# Side-chain swaps in a minibinder against a divergent 4Fe-4S mono-cluster protein

The target is a divergent 4Fe-4S mono-cluster domain-containing protein from the Bacteroidota/Chlorobiota group.

Target sequence: MTTKEYTNGEVTILWQPEKCIHSGICVKTLPKVYNPKEKPWVKPENATSKELINQVSKCPSGALSIKN

Starting binder sequence: SISKKDIVKLFKANRKAAVEANKDELPKKKDRKEVLKALKEAADTLEKNGLKDEKDVDAVFKKVKKKLKSKKQRDVVDSIELMLIATINDLDDD

A model of the two together, with the target as the first chain:
Amino acid sequence: MTTKEYTNGEVTILWQPEKCIHSGICVKTLPKVYNPKEKPWVKPENATSKELINQVSKCPSGALSIKN
Amino acid sequence: SISKKDIVKLFKANRKAAVEANKDELPKKKDRKEVLKALKEAADTLEKNGLKDEKDVDAVFKKVKKKLKSKKQRDVVDSIELMLIATINDLDDD
């Protein structure tokens, strides 16, 4: 399973595209972090750690998660 | 590693779950059915014509969005399209 990591230095987001159901919740709820047309498409430095953890919890399939 | 063909299969298989995740934006069942129809048409076209890059996704979704009457329907489809792009763009980095 493919896993990619994106970090702001405090929180690390795991991205597993094989789990993604393409709901679009992340791009809709935190567009300053998630922009698929940019590289990298996840920019965790653009939000606080609290905002990132809260948004990731809303991913319906767990394709986005927090690295412990 | 997962292929772009596999991503299209997953997208098609997950259409109902994706629309259900957006039911707060699309509370009417009729609107959700219209979005599901648009997503099925997009998936079928990508399966038939193939998928090379995000330009193929853009072209297919532009066509199906023309059939949607409301901005809320088109906005939900836009968000779904963006995530399809995110998953295929990761394969281009591989």

All structures and binding effects described here are computed, not measured.

## Trial 1: Ala17Val, Ala18Trp, Glu54Asp

The starting binder is the first baseline. In its helix 1, Ala17 grazes target Ile21, and Ala18 grazes target Ile21, His22 and Ser23. Its Glu54, in helix 3, just reaches target Lys37. The variant's predicted affinity, set against the baseline, comes out far behind.

Val17 rests against target Ile21, but Trp18 finds no firm contact and Asp54 has no lasting partner. Binder Thr87 also loses target Trp15 and Cys20, suggesting that the added bulk in helix 1 disturbs the seating of helix 4. The swaps are dropped.

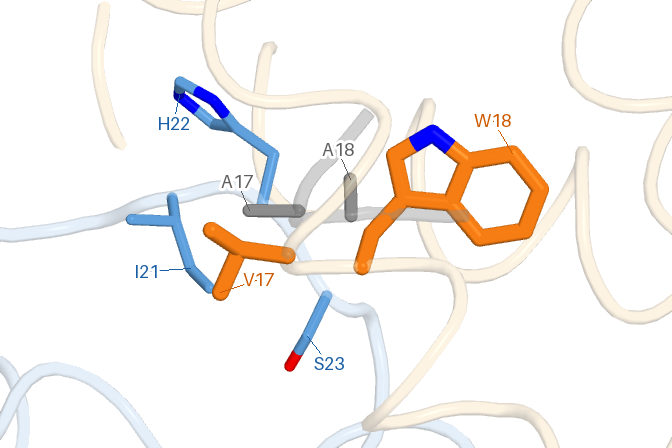
Ala18Trp and Ala17Val beside target Ile21, His22 and Ser23, with old side chains gray, new ones orange and target residues blue. Only one of the repeated predictions is pictured each time, with dashes for its possible hydrogen bonds; the text goes by what most predictions agree on, which may be fewer bonds.

## Trial 2: Ile2Lys, Phe11Thr, Asn14Phe

Ile2, in the binder's opening loop, touches target Glu18. In helix 1, Phe11 lies against target His22 and Asn14 against target Ile21. Computed affinity after the swaps stands below that of the baseline.

Lys2 leaves target Glu18 despite their opposite charges. Thr11 hydrogen-bonds to target His22, and Phe14 keeps the old contact. Binder Leu84 loses that histidine, so thinner nonpolar cover around its ring may be the cost. The baseline stays.

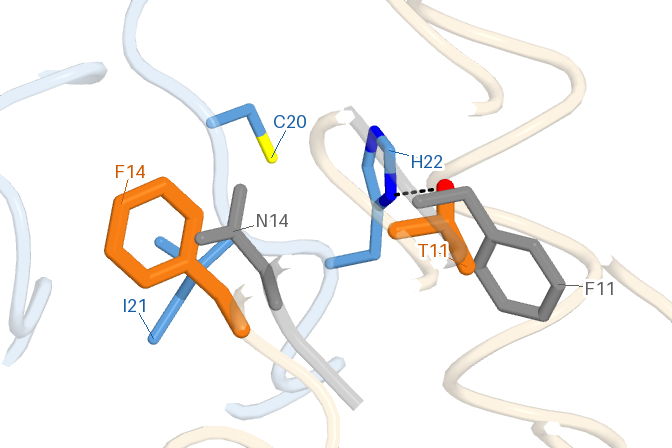
Asn14Phe and Phe11Thr with target Cys20, Ile21 and His22.

## Trial 3: Phe11Asp, Ala86Ile, Asp90Leu

Binder Phe11 touches target His22. In helix 4, Ala86 meets target Pro36 and Trp41, while Asp90 forms a salt bridge with target Lys4 and hydrogen bonds with it and target Trp15. Modelled binding is greatly diminished by these swaps.

Asp11 hydrogen-bonds to the histidine, Ile86 keeps the same partners, and Leu90 trades polar bonds for packing against target Lys4 and Pro17. Binder Asp58 and Leu82 both lose target Lys37. Placing a charge where a phenyl ring sat may be costly, though no swap is isolated. None is kept.

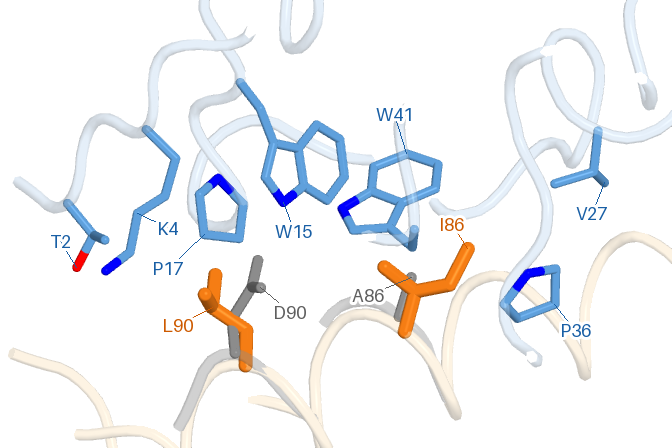
Asp90Leu and Ala86Ile with target Lys4, Trp15, Pro17, Pro36 and Trp41.

## Trial 4: Ile2Ala, Ile80Val, Ala86Leu

Binder Ile2 contacts target Glu18. In helix 4, Ile80 contacts target His22, and Ala86 target Pro36 and Trp41. The change seems to do little or nothing to predicted binding.

Ala2 loses its partner, Val80 holds the histidine, and Leu86 additionally reaches target Trp15. Elsewhere, helix 1 gains packing while polar bonds to target lysines disappear, so gains and losses may cancel. The baseline is unchanged.

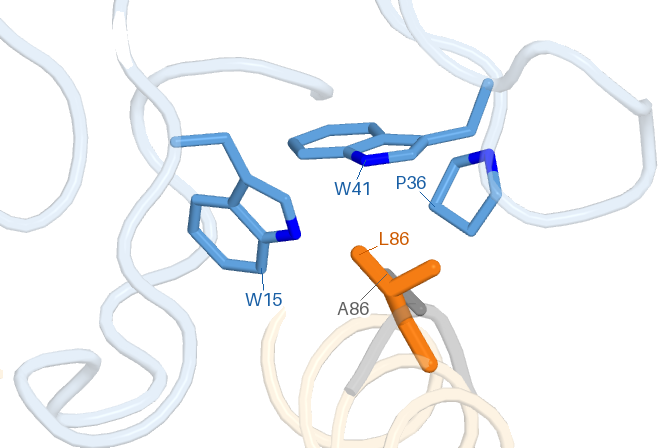
Ala86Leu with target Trp15, Pro36 and Trp41.

## Trial 5: Leu82Phe, Asn89Leu, Asp94Tyr

In binder helix 4, Leu82 sits against target Val27, Pro36 and Lys37, and Asn89 hydrogen-bonds to that proline's backbone. The binder's terminal Asp94 has no regular partner. Versus the baseline, the variant is predicted to bind much more weakly.

Phe82 retains only the proline, which Leu89 merely brushes, as its side chain cannot donate a hydrogen bond. Tyr94 reaches target Thr2 and Lys4, apparently too little to repay the poorer fit around target Pro36. The swaps are discarded.

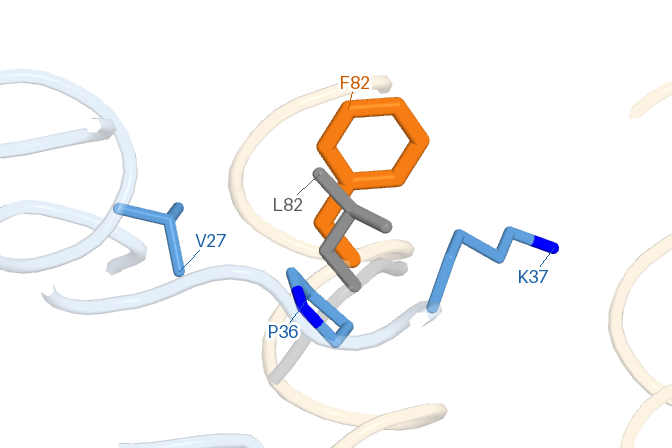
Leu82Phe with target Val27, Pro36 and Lys37.

## Trial 6: Ile80Thr, Met83Glu, Asp90Ser

Met83, in binder helix 4, nestles among target Trp15, Cys20, His22, Cys26 and Trp41. Binder Ile80 touches the same histidine, and Asp90 bonds to target Lys4 and Trp15. The variant's computed affinity comes out behind the baseline's.

Glu83 hydrogen-bonds to the target backbone from Ser23 to Cys26 but gives up both tryptophans. Thr80 adds target Ser23, while Ser90 keeps the bond to target Trp15 and loses the salt bridge. The new bonds probably do not cover the cost of stripping water from a carboxylate at 83. The baseline holds.

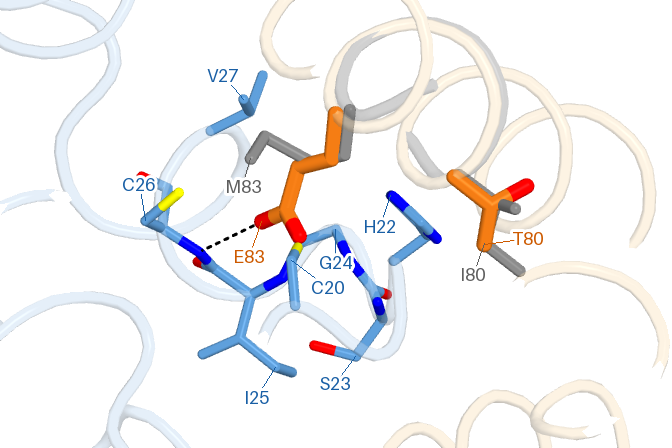
Met83Glu and Ile80Thr with target Cys20 and His22 through Val27.

## Trial 7: Ile2His, Phe11Trp, Met83His

Binder Ile2 touches target Glu18, Phe11 touches target His22, and Met83 occupies the pocket between that histidine and the target's tryptophans. Expected affinity after the swaps stands far below that of the baseline.

His2 and Trp11 keep the old partners. His83 bonds to the backbone of target Gly24 but, like glutamate, misses target Trp15 and Trp41. This suggests that the pocket prefers a flexible nonpolar chain to a hydrogen-bonding group. Nothing carries forward.

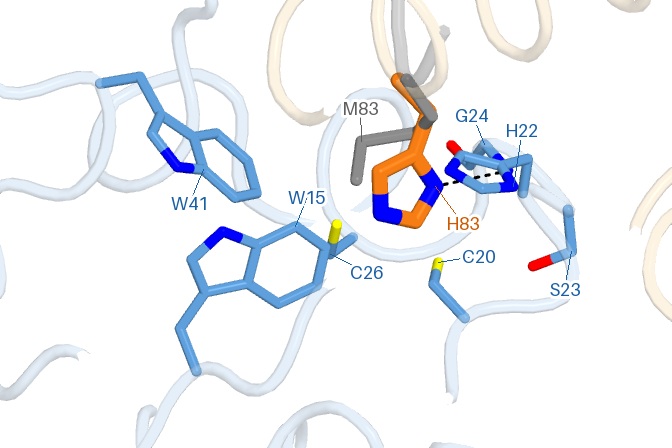
Met83His with target Trp15, Cys20, His22, Gly24, Cys26 and Trp41.

## Trial 8: Ser79Ala, Thr87Glu

In binder helix 4, Ser79 lies against target Gly24. Thr87 contacts target Trp15, Pro17 and Cys20 and hydrogen-bonds to target His22. Predicted binding is enhanced by this pair.

Ala79 adds target Lys28. Glu87 lets go of target Cys20 but now lies along the histidine while still bonding to it; binder Phe11 loses its contact there. Glutamate's reach may suit the ring, and both new residues generally favor helices more than the old ones. Both swaps enter the baseline.

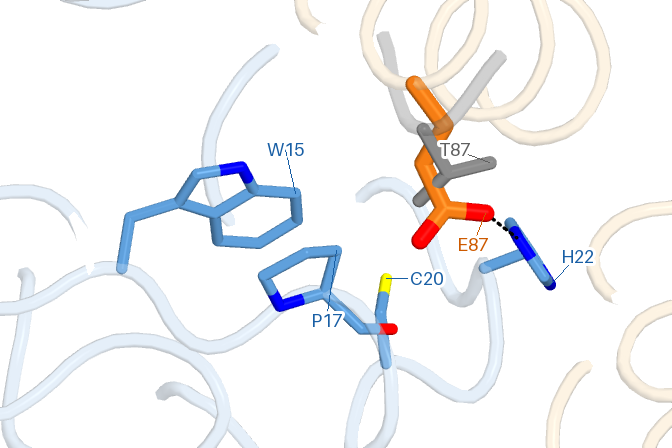
Thr87Glu with target Trp15, Pro17, Cys20 and His22.

## Trial 9: Met83Ser, Leu84Ile, Glu87Asp

All three binder residues touch target His22. In this baseline Met83 also meets target Gly24, Cys26 and Trp41, and Glu87 meets target Trp15 and Pro17. The change seems to hurt modelled binding.

Each replacement still contacts the histidine, but Ser83 reaches nothing else and Asp87 loses target Pro17. The shorter chains probably leave the site underfilled. The swaps are dropped.

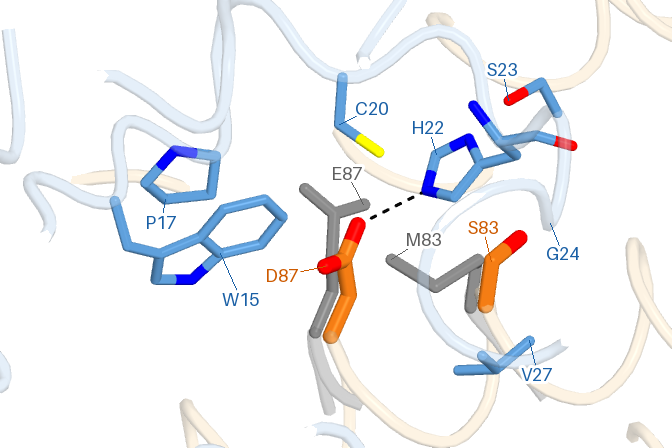
Met83Ser and Glu87Asp with target Trp15, Pro17, His22 and Gly24.

## Trial 10: Ile2Met, Glu47Asp, Asp75Lys

Binder Ile2 now touches target Pro17 and Glu18. Glu47 in binder helix 2 and Asp75 in helix 4 make no lasting target contact. Versus the baseline, the variant is predicted to bind more tightly.

Met2 keeps the same partners, Asp47 stays off the interface, and Lys75 only grazes target Lys28. Binder Leu82 regains target Lys37, but other contacts are lost, and the pattern does not clearly explain the gain. All three swaps carry forward.

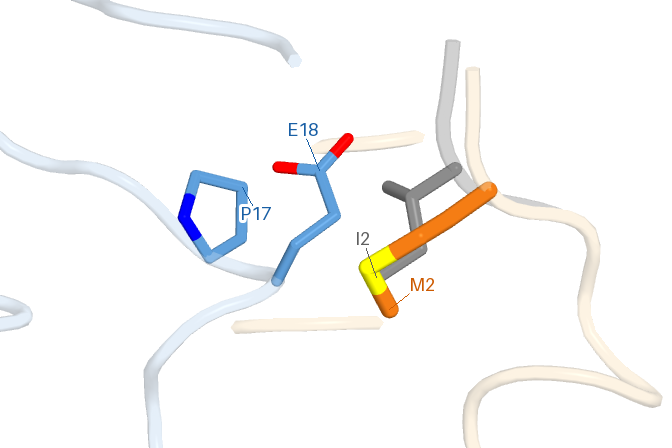
Ile2Met with target Pro17 and Glu18.

## Trial 11: Leu10Ile, Asn14Ile

In binder helix 1, Leu10 rests on target Glu18 and Asn14 on target Ile21. Set against the baseline, the variant's predicted affinity comes out far behind.

Ile10 leaves the glutamate and only brushes target Cys20, while Ile14 adds target His22. Contacts alone hardly account for so large a drop. Two β-branched residues a turn apart may sit poorly in this helix. Neither is kept.

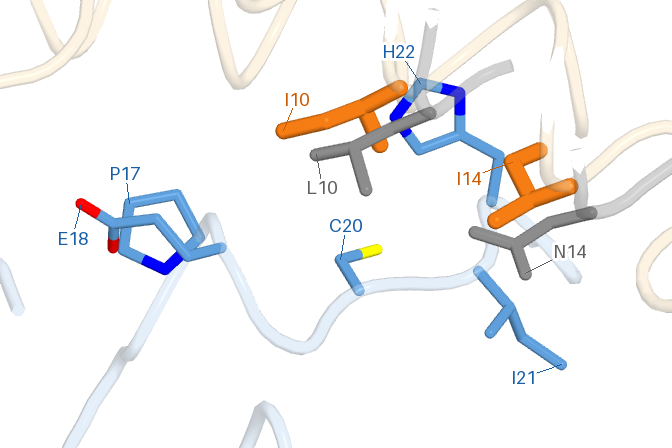
Asn14Ile and Leu10Ile with target Glu18, Cys20, Ile21 and His22.

## Trial 12: Leu10Gln, Ile88Val, Asp90Leu

Binder Leu10 touches target Glu18. In helix 4, Ile88 has no regular target partner, and Asp90 bonds to target Lys4 and Trp15. Computed affinity after the swaps stands above that of the baseline.

Gln10 hydrogen-bonds to the backbone of target Pro17, Glu18 and Cys20 and touches target His22. Its amide can both donate and accept, which plausibly suits exposed backbone. Val88 stays off the interface, and Leu90 lies against target Lys4 and Pro17. Asp90Leu also appeared in the much poorer variant of trial 3, so its own effect is uncertain. All three join the baseline.

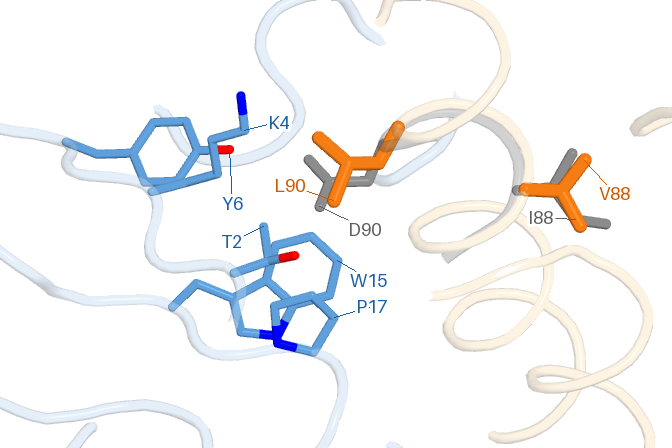
Asp90Leu and Ile88Val with target Lys4, Tyr6, Trp15 and Pro17.

## Trial 13: Asn14Leu, Leu82Lys, Ala86Trp

Binder Asn14 contacts target Ile21, Leu82 spans target Val27, Pro36 and Lys37, and Ala86 meets target Pro36 and Trp41. Modelled binding is sharply diminished by the swaps.

Leu14 adds target His22, and Trp86 adds target Trp15 and Pro17. However, binder Met2 loses its contacts and Gln10 its bond to that proline, perhaps crowded out by the indole. Lys82 loses target Lys37, possibly through charge repulsion. The baseline stays.

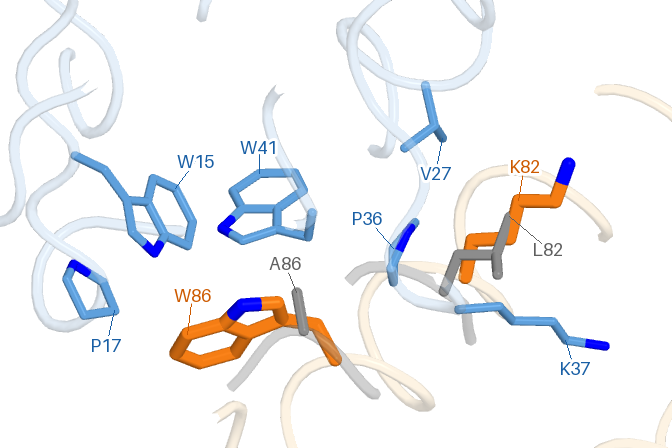
Ala86Trp and Leu82Lys with target Trp15, Pro17, Val27, Pro36, Lys37 and Trp41.

## Trial 14: Glu54Arg, Glu87Gln, Leu90Lys

Binder Glu54 now forms a salt bridge with target Lys37. Glu87 engages target Pro17 and His22, and Leu90 touches target Lys4 and Pro17. The change seems to hurt predicted binding.

Gln87 keeps the histidine bond and adds one to the backbone of target Pro17. Arg54 and Lys90 put positive charge beside target Lys37 and Lys4, respectively, making repulsion a likely cause. The swaps are discarded.

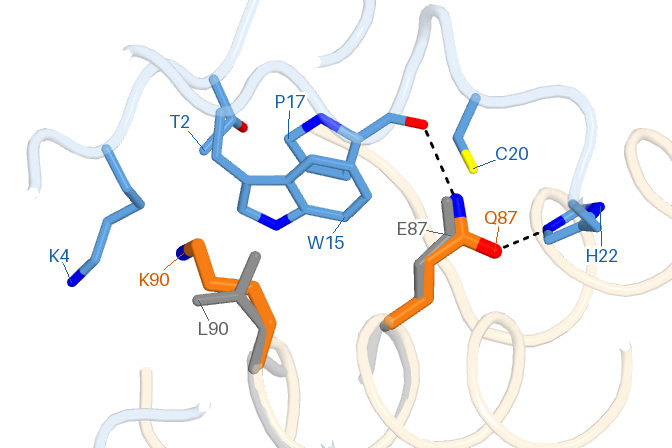
Glu87Gln and Leu90Lys with target Lys4, Trp15, Pro17 and His22.

## Trial 15: Gln10Leu, Glu87Ser

Binder Gln10 bonds to the target backbone at Pro17, Glu18 and Cys20, while binder Glu87 lies against target Pro17 and His22. Versus the baseline, the variant is expected to bind more weakly.

Leu10 simply rests on target Glu18. Ser87 still hydrogen-bonds to the histidine but lacks glutamate's packing. The missing backbone bonds, the missing packing or both could be responsible. The baseline holds.

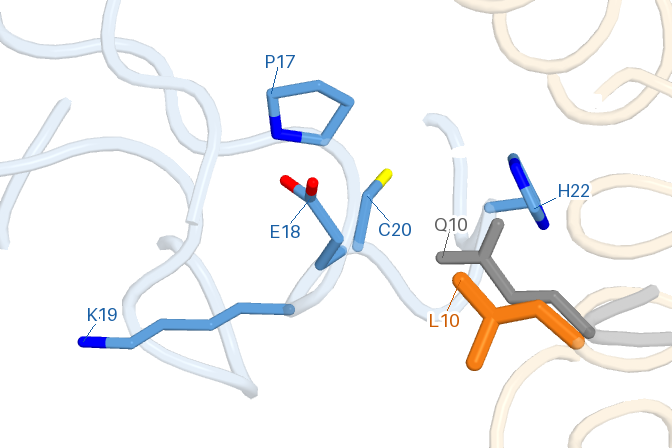
Gln10Leu with target Pro17, Glu18, Lys19, Cys20 and His22.

## Trial 16: Gln10Leu, Ala79Val, Met83Ala

Binder Gln10 makes the same backbone bonds, Ala79 touches target Gly24 and Lys28, and Met83 contacts target His22, Gly24, Cys26 and Trp41. The variant's predicted affinity comes out far behind the baseline's.

Leu10 only skims the target, Val79 keeps the old partners, and Ala83 reaches just the histidine. Emptying the pocket while also removing the backbone bonds probably explains the large loss. None of the swaps is kept.

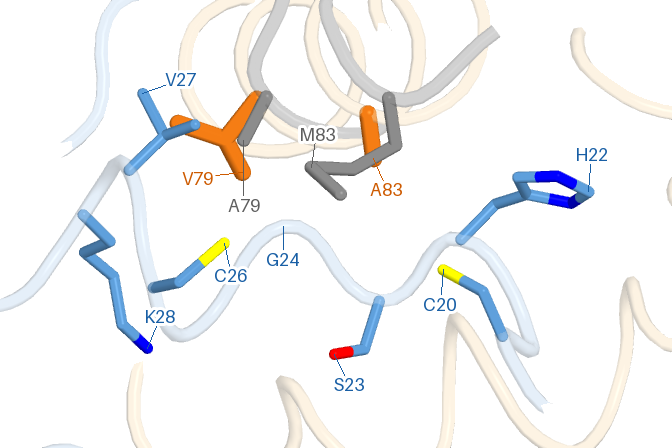
Met83Ala and Ala79Val with target His22, Gly24, Cys26 and Lys28.

## The resulting design

The best design is the baseline set in trial 12, which is predicted to bind far better than the start. It carries Ile2Met, Leu10Gln, Glu47Asp, Asp75Lys, Ser79Ala, Thr87Glu, Ile88Val and Asp90Leu.

Final binder sequence: SMSKKDIVKQFKANRKAAVEANKDELPKKKDRKEVLKALKEAADTLDKNGLKDEKDVDAVFKKVKKKLKSKKQRKVVDAIELMLIAEVNLLDDD

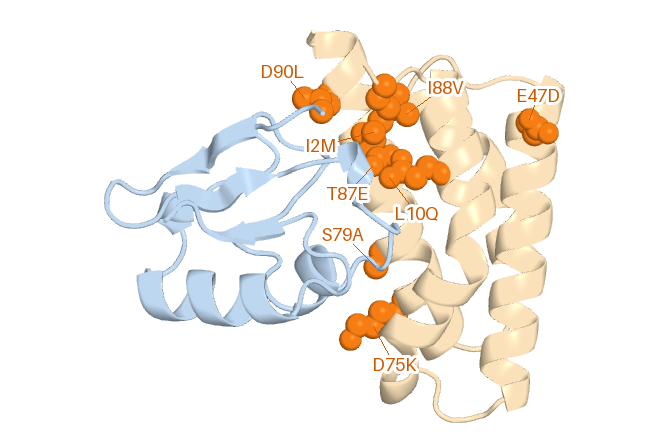
The whole final complex, with the target pale blue, the binder pale orange and side chains that differ from the start as orange spheres.

## What this target wants from a binder

Every trial combines swaps, so preferences at single positions are inferences. The predictions favor an interface carried by binder helix 4, with helix 1 helping to enclose target His22. Position 83 appears to need methionine's long, nonpolar chain to reach target Cys26 and Trp41: variants with glutamate, histidine, serine or alanine there all fall behind. Glutamate is favored at 87, where it both bonds to and lies against the histidine, and glutamine at 10, where it bonds to the target backbone.

Around target Pro36, the predictions favor leucine at binder position 82 and a hydrogen-bonding asparagine at 89. Alanine serves at 79 and 86, although leucine seems tolerated at 86. Position 90 can be leucine and need not form a salt bridge. At the rim, binder Glu25, Glu54, Asp58, Asp93 and Asp94 pair with the target's lysines.

The predictions argue against positive charge at binder positions 54, 82 and 90, large aromatics at 18, 82 and 86, hydrophobic replacements for binder Asn14, and replacing binder Phe11 with threonine, aspartate or tryptophan. New hydrogen bonds appear most useful when the nonpolar packing at position 83 stays intact.